Reading the interface of a minibinder against a staphylococcal SH3 domain-containing protein

The target, an SH3 domain-containing protein from Staphylococcus, or possibly one domain of it: DTIFDKNAKMSQWRQTDSGITFRNEMGRFKVTKDSGVAIYSEPNNDGKQFDTLKKGQYLIYDYKYINDGYVWVGFEKNGKRYYAQ

The starting binder, 93 residues long: TPVPSPRAIRDLRRELRRLRARIRRLEETGSAPPTGVELTEPVNLRIDGEWRTVWSPFNVGAKNLSPDELELALRTNRAEAAALEEALAEAEQ

Predicted complex (target, then binder):
Amino acid sequence: DTIFDKNAKMSQWRQTDSGITFRNEMGRFKVTKDSGVAIYSEPNNDGKQFDTLKKGQYLIYDYKYINDGYVWVGFEKNGKRYYAQ
Amino acid sequence: TPVPSPRAIRDLRRELRRLRARIRRLEETGSAPPTGVELTEPVNLRIDGEWRTVWSPFNVGAKNLSPDELELALRTNRAEAAALEEALAEAEQ
């Protein structure tokens, strides 16, 4: 089932030029909470929320971020990057 | 790679505290608070320079975990904590 080795190291957390902590991580999740998952234009609390994934919707992401006190996942749509908390 | 700022270090420490609490809860009760999302496919991580597929139940809400699911959740959360500890240790050099 899994190929995860307890002795293997996960991808290193790195910094963007602007100081945001990130790493490559690819996954797909389904929203299960009733209030949904907000989609932001930046991985921070000042980012513009422009959408909400509703319960039952899916998100495929390719990066994980730690910034502004939260964990975010990132994805690309139509050539632009978006972030879900 | 750039050195994390003091703000980034605080964020890393906060996340490490959250992971440690989650690990402790899994150890003590076999459960953890649901995350509001459910992974529907195995996660792909870069491990030792290669992409590897990792199935992790720690994101599916921690109720009713089988022994195998609990062991995998503990292993993945501990590996995540170790990665954060390593990042913090490098920042202090």

The binder's first strand runs alongside a target strand, forming backbone hydrogen bonds with target Met26, Arg28 and Lys30. Its first helix lies against target Ile66 through Gly69, and its second helix meets target Phe4, Met10, Trp13 and Arg23. All structures and binding effects here come from computation rather than measurement.

Every substitution is in the binder, and target residues are always labelled as such. Each mutant is compared with the parent sequence, meaning the best design up to that point.

1. Q: What happens with A8I in the first helix, E38R in the first strand and T76S in the second helix? A: Predicted binding is reduced, and the parent sequence stays. Ala8 and Thr76 only graze the target, while Glu38 pairs its backbone with target Lys30. Arginine might be repelled by that lysine, but the mutant cannot be placed reliably, and no substitution can be singled out.

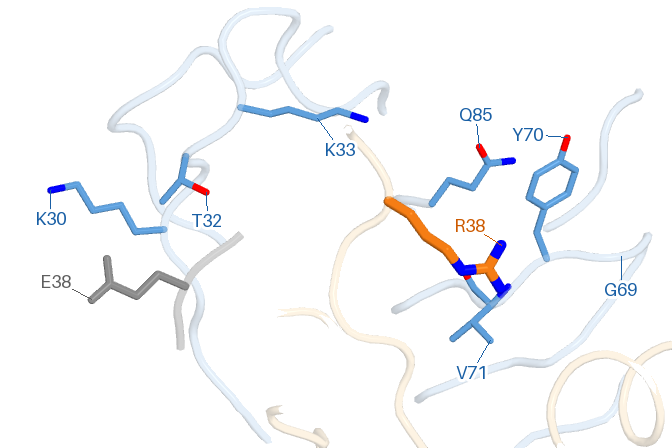
E38R overlaid on the parent's pose near target Lys30, Thr32 and Lys33, with the old side chain gray, the new one orange and target residues blue. These views use one predicted model apiece and draw its polar contacts as dashes; the discussion ignores those that don't recur across predictions.

2. Q: How does E41V, in the first strand, fare? A: It is expected to enhance affinity greatly, and the mutant becomes the parent sequence. Glu41 forms a salt bridge with target Arg28, whereas Val41 rests against target Glu25. The pose shifts, bringing Glu38 against target Thr32 and Trp55 against target Gly27, while Arg14 and Thr40 lose some packing. Valine favors strands and removes a negative charge near target Glu25, which may outweigh the lost salt bridge.

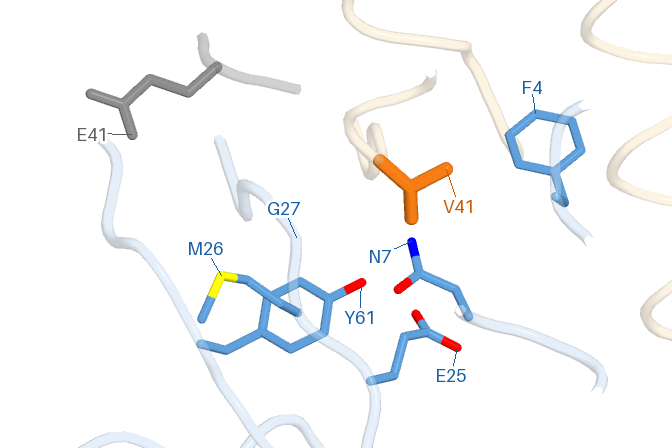
E41V near target Glu25, Met26 and Gly27, with the earlier binder overlaid on the mutant's pose.

3. Q: What does A83G do in the second helix? A: Predicted binding is essentially unchanged, so alanine stays. Ala83 lightly touches target Trp13 and Arg23, and glycine still brushes the tryptophan. Elsewhere, Leu12 gains contact with target Thr21. The methyl group appears to contribute little here.

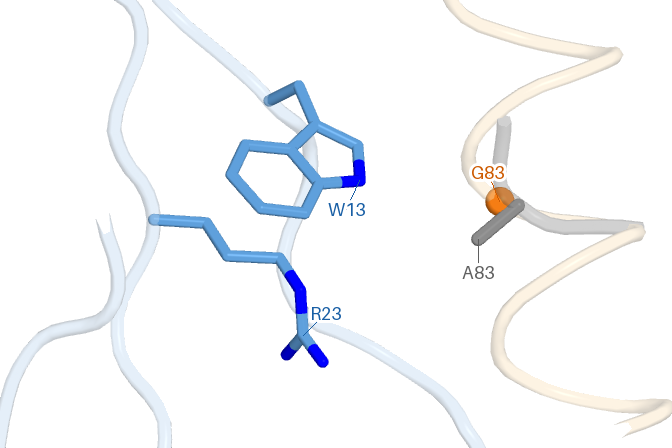
A83G beside target Trp13 and Arg23.

4. Q: What follows from E38D in the first strand, with R75F and A87R in the second helix? A: This is a far poorer predicted binder and is set aside. In the parent sequence, Glu38 contacts target Lys30 and Thr32, Arg75 grazes target Ile3 and Phe4, and Ala87 sits against target Trp13. A long arginine could crowd that tryptophan, and aspartate suits strands poorly, but without a dependable pose the cause remains open.

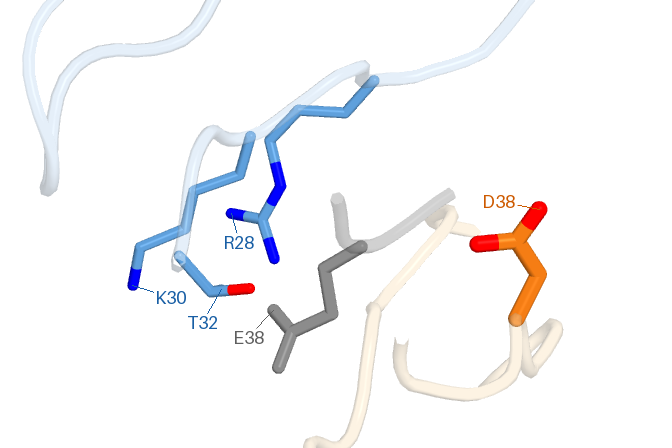
E38D overlaid on the parent's pose near target Arg28, Lys30 and Thr32.

5. Q: How do the helix substitutions A8L and L84D combine with G36Y in a loop? A: The mutant is far inferior by the score and is dropped, with no reliable placement on the target. Gly36 makes backbone hydrogen bonds with target Thr32 and Lys33, in a geometry that tyrosine may not tolerate. Aspartate also puts a charge where Leu84 meets target Trp13. Either could matter, as could enlarging the lightly engaged Ala8.

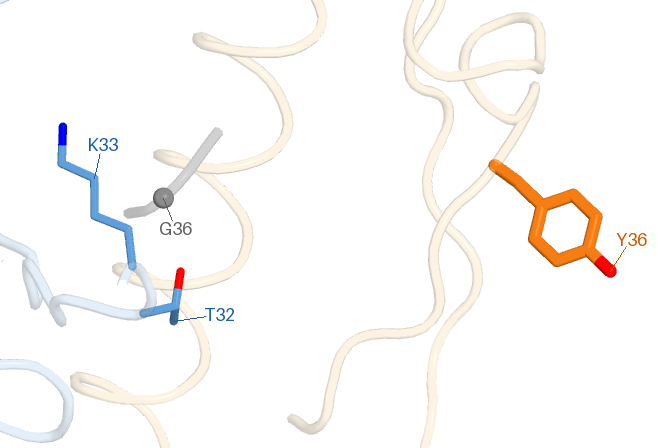
G36Y overlaid on the parent's pose beside target Thr32 and Lys33.

6. Q: What is the effect of R7K in the first helix? A: The score is about level, and the parent sequence is retained. Arg7 has no consistent target contact in the parent, while lysine hydrogen-bonds to target Asn67 and forms a salt bridge with target Asp68. Nearby helix residues gain packing too, so the contacts alone do not explain the flat result.

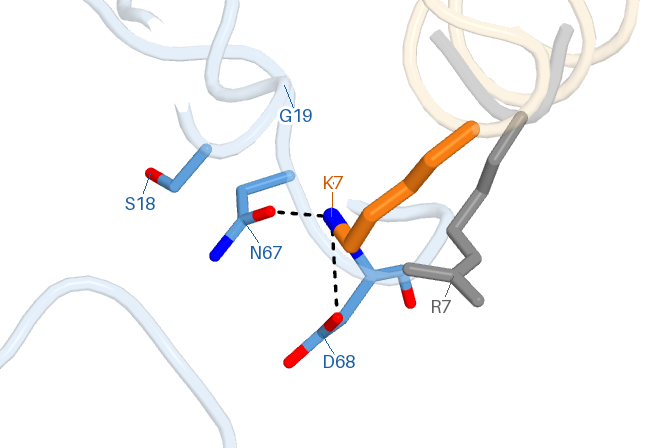
R7K near target Asn67 and Asp68.

7. Q: What about P2I and P4N in the opening loop, plus E80D in the second helix? A: Expected affinity is about the same, and none is carried forward. Both prolines lean on target Gln15. Ile2 scarcely reaches it, but Asn4 and Thr1 hydrogen-bond to it through their backbones. The shorter Asp80 keeps the salt bridge with target Arg23 and loses the one with target Lys64. These gains and losses may be minor, or may cancel.

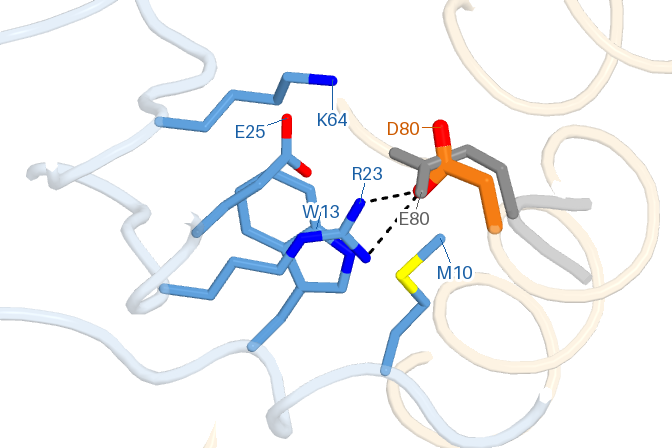
E80D among target Arg23, Glu25 and Lys64.

8. Q: What comes of P4V in the opening loop, D11K in the first helix and V37M in the first strand? A: Predicted binding is sharply reduced, so the parent sequence stands. Pro4 contacts target Gln15, Asp11 skims target Ile66 through Gly69, and Val37 nestles against target Phe29. The mutant has no trustworthy pose. A longer side chain at 37 or the charge reversal at 11 could disturb the fit, but their effects are not separated.

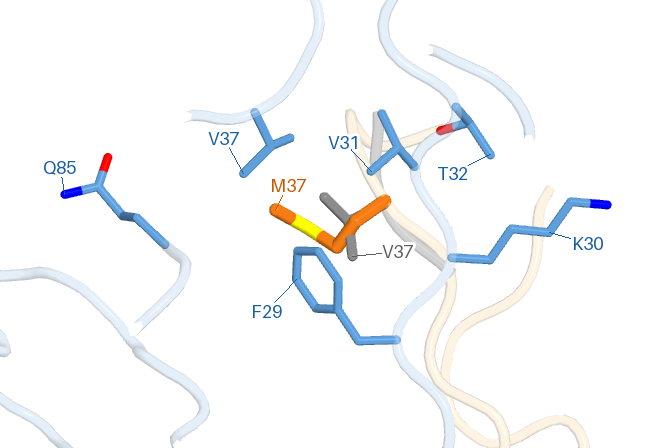
V37M near target Phe29, Val31 and Thr32.

9. Q: How does the first strand respond to V37A and L39E? A: The mutant is expected to be a much weaker binder and is not kept. Val37 and Leu39 both press against target Phe29, and Leu39 also reaches target Tyr61. Shrinking one and charging the other plausibly undoes this hydrophobic patch, though the new contacts cannot be modelled with confidence.

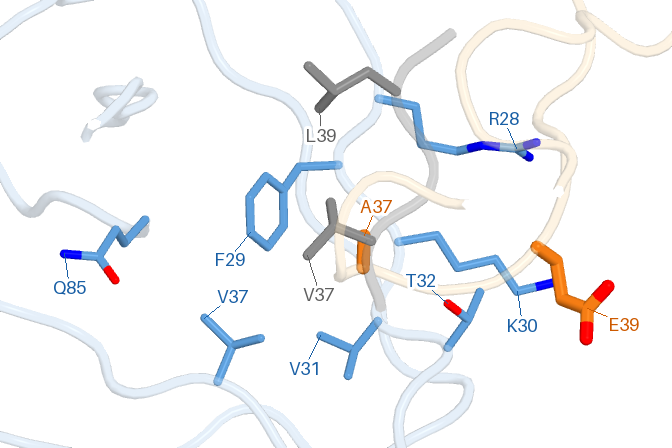
V37A and L39E overlaid on the parent's pose around target Arg28, Phe29 and Lys30.

10. Q: What does T40L change in the same strand? A: Predicted binding holds roughly steady, and threonine remains. Both residues pair their backbones with target Arg28, and leucine adds side-chain packing against it. This suggests that the backbone does most of the work at this position.

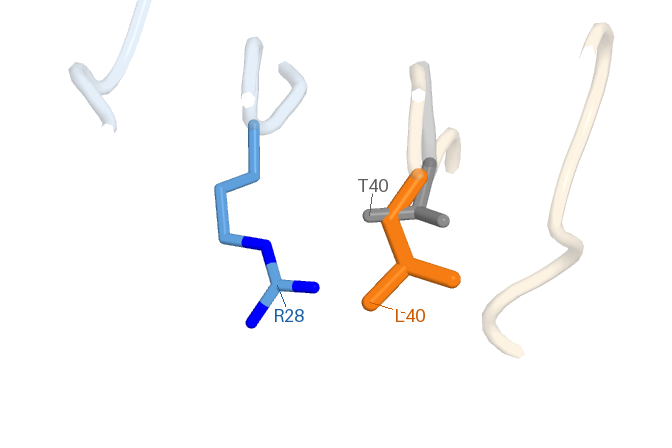
T40L beside target Arg28.

11. Q: How do V3P in the opening loop and P42Q in the first strand fare? A: The mutant is superior by the score and becomes the parent sequence. Position 3 only brushes target Gln15 either way. Pro42 makes glancing contacts, whereas Gln42 packs against target Met26 and pairs with its backbone. Asn44 also gains backbone pairing with target Lys9, and Leu45 meets target Ala8. Proline lacks the amide hydrogen used in strand pairing, so P42Q is the likelier contributor, though it is not tested alone.

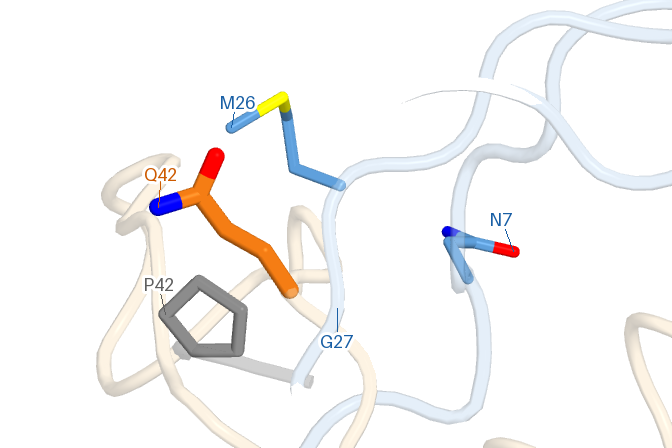
P42Q near target Asn7, Met26 and Gly27.

12. Q: What results from F58Y in the second strand and E71L in the second helix? A: Together they are expected to reduce affinity greatly, and neither is retained. Phe58 has only marginal contact with target Lys64, while Glu71 lies against target Phe4. Leucine might seem suited to an aromatic neighbor, yet no convincing pose emerges. The contacts do not explain this result.

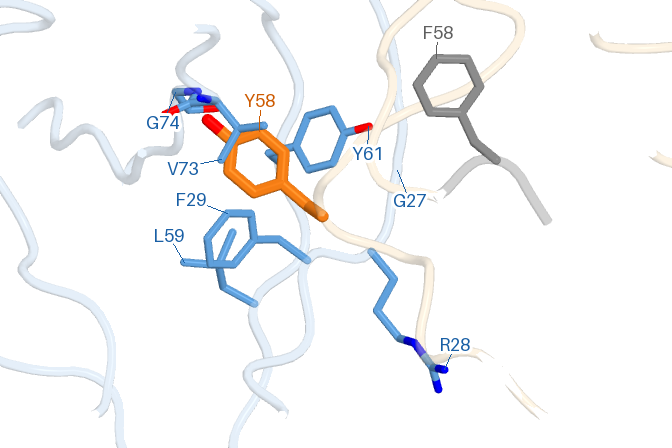
F58Y overlaid on the parent's pose near target Gly27, Phe29 and Tyr61.

13. Q: What happens with A8F in the first helix, N44K in the first strand and L84I in the second helix? A: This is a better predicted binder, and all three enter the parent sequence. Phe8 spreads across target Arg14, Gln15 and Thr21, a surface alanine hardly reaches. Lys44 keeps the backbone pairing with target Lys9 and adds a salt bridge with target Asp1, while Ile84 preserves contact with target Trp13. Pro2 and Pro4 release target Gln15, and Ser5 hydrogen-bonds to it. Aromatic packing and charge pairing may both help, but the credit cannot be divided.

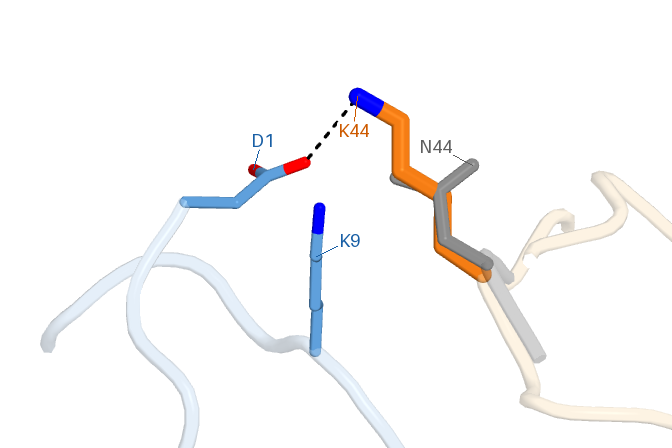
N44K beside target Asp1 and Lys9.

14. Q: What does D11W do in the first helix? A: It is far inferior by the score, so aspartate stays. In the parent sequence, Asp11 touches target Ile66 and hydrogen-bonds to the backbone of target Asp68 and Gly69, despite the nearby like charge. The mutant cannot be positioned with confidence. Tryptophan probably brings too much bulk and cannot accept those hydrogen bonds.

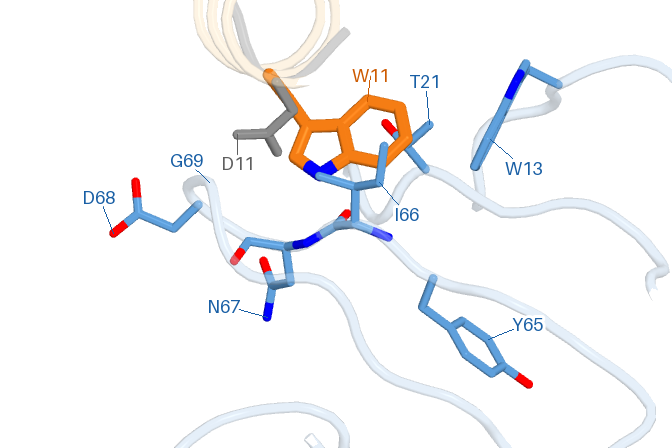
D11W overlaid on the parent's pose near target Ile66, Asp68 and Gly69.

15. Q: What follows from F8A in the first helix with A79R in the second? A: A much weaker binder is expected, and the parent sequence is kept. F8A removes the ring that covers target Arg14, Gln15 and Thr21. A79R puts a long, charged side chain where alanine fits against target Met10. Lost packing, crowding or both may be responsible, as the mutant's pose is uncertain.

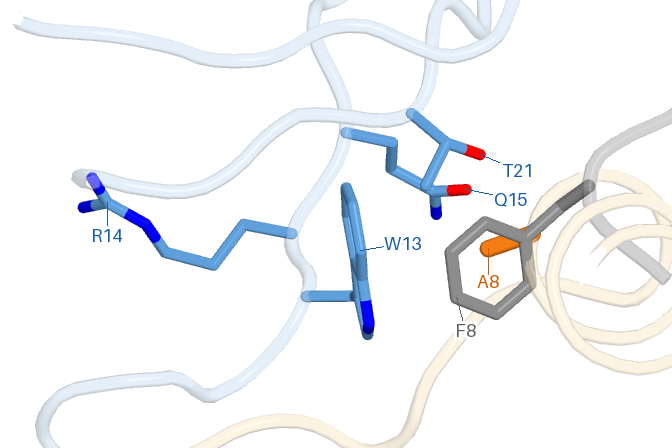
F8A near target Arg14, Gln15 and Thr21.

16. Q: How does E80V, in the second helix, fare? A: Predicted binding is greatly reduced, and glutamate is retained. Glu80 rests on target Met10 and forms salt bridges with target Arg23 and Lys64, although target Glu25 is close. The valine mutant has no reliable pose. Since aspartate is tolerated in mutant 7, where it still pairs with target Arg23, the negative charge seems to matter more than side-chain length.

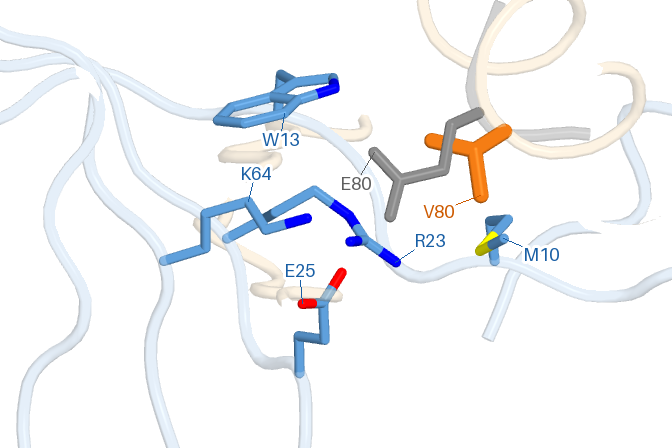
E80V overlaid on the parent's pose among target Met10, Arg23, Glu25 and Lys64.

The best design overall is mutant 13, which carries V3P, A8F, E41V, P42Q, N44K and L84I. It is a far better predicted binder than the start, and its interface is modelled with confidence.

Its sequence: TPPPSPRFIRDLRRELRRLRARIRRLEETGSAPPTGVELTVQVKLRIDGEWRTVWSPFNVGAKNLSPDELELALRTNRAEAAAIEEALAEAEQ

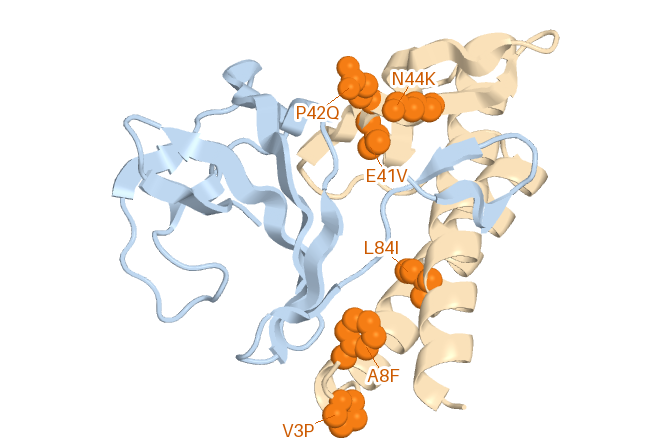
The whole final complex, with the target pale blue, the binder pale orange and side chains that differ from the start as orange spheres.

Against this target, the predictions favor a binder whose backbone pairs along target Met26 to Lys33 and continues to target Lys9 and Asn7. Along that stretch they favor glycine at 36, hydrophobic residues at 37 and 39 against target Phe29, and valine over glutamate at 41, the one gain traced to a single substitution. Glutamine at 42, lysine at 44 facing target Asp1 and an aromatic ring at helix position 8 are favored too, though only as parts of combined mutants.

The helices score best with aspartate at 11 to accept hydrogen bonds from the target backbone, an acidic residue at 80 facing target Arg23, and leucine or isoleucine at 84 against target Trp13. The predictions argue most directly against tryptophan at 11 and valine at 80. With less certainty, they also argue against bulk at 36, a negative charge at 39 or 84, proline at 42, and arginine in place of the closely packed alanines at 79 and 87.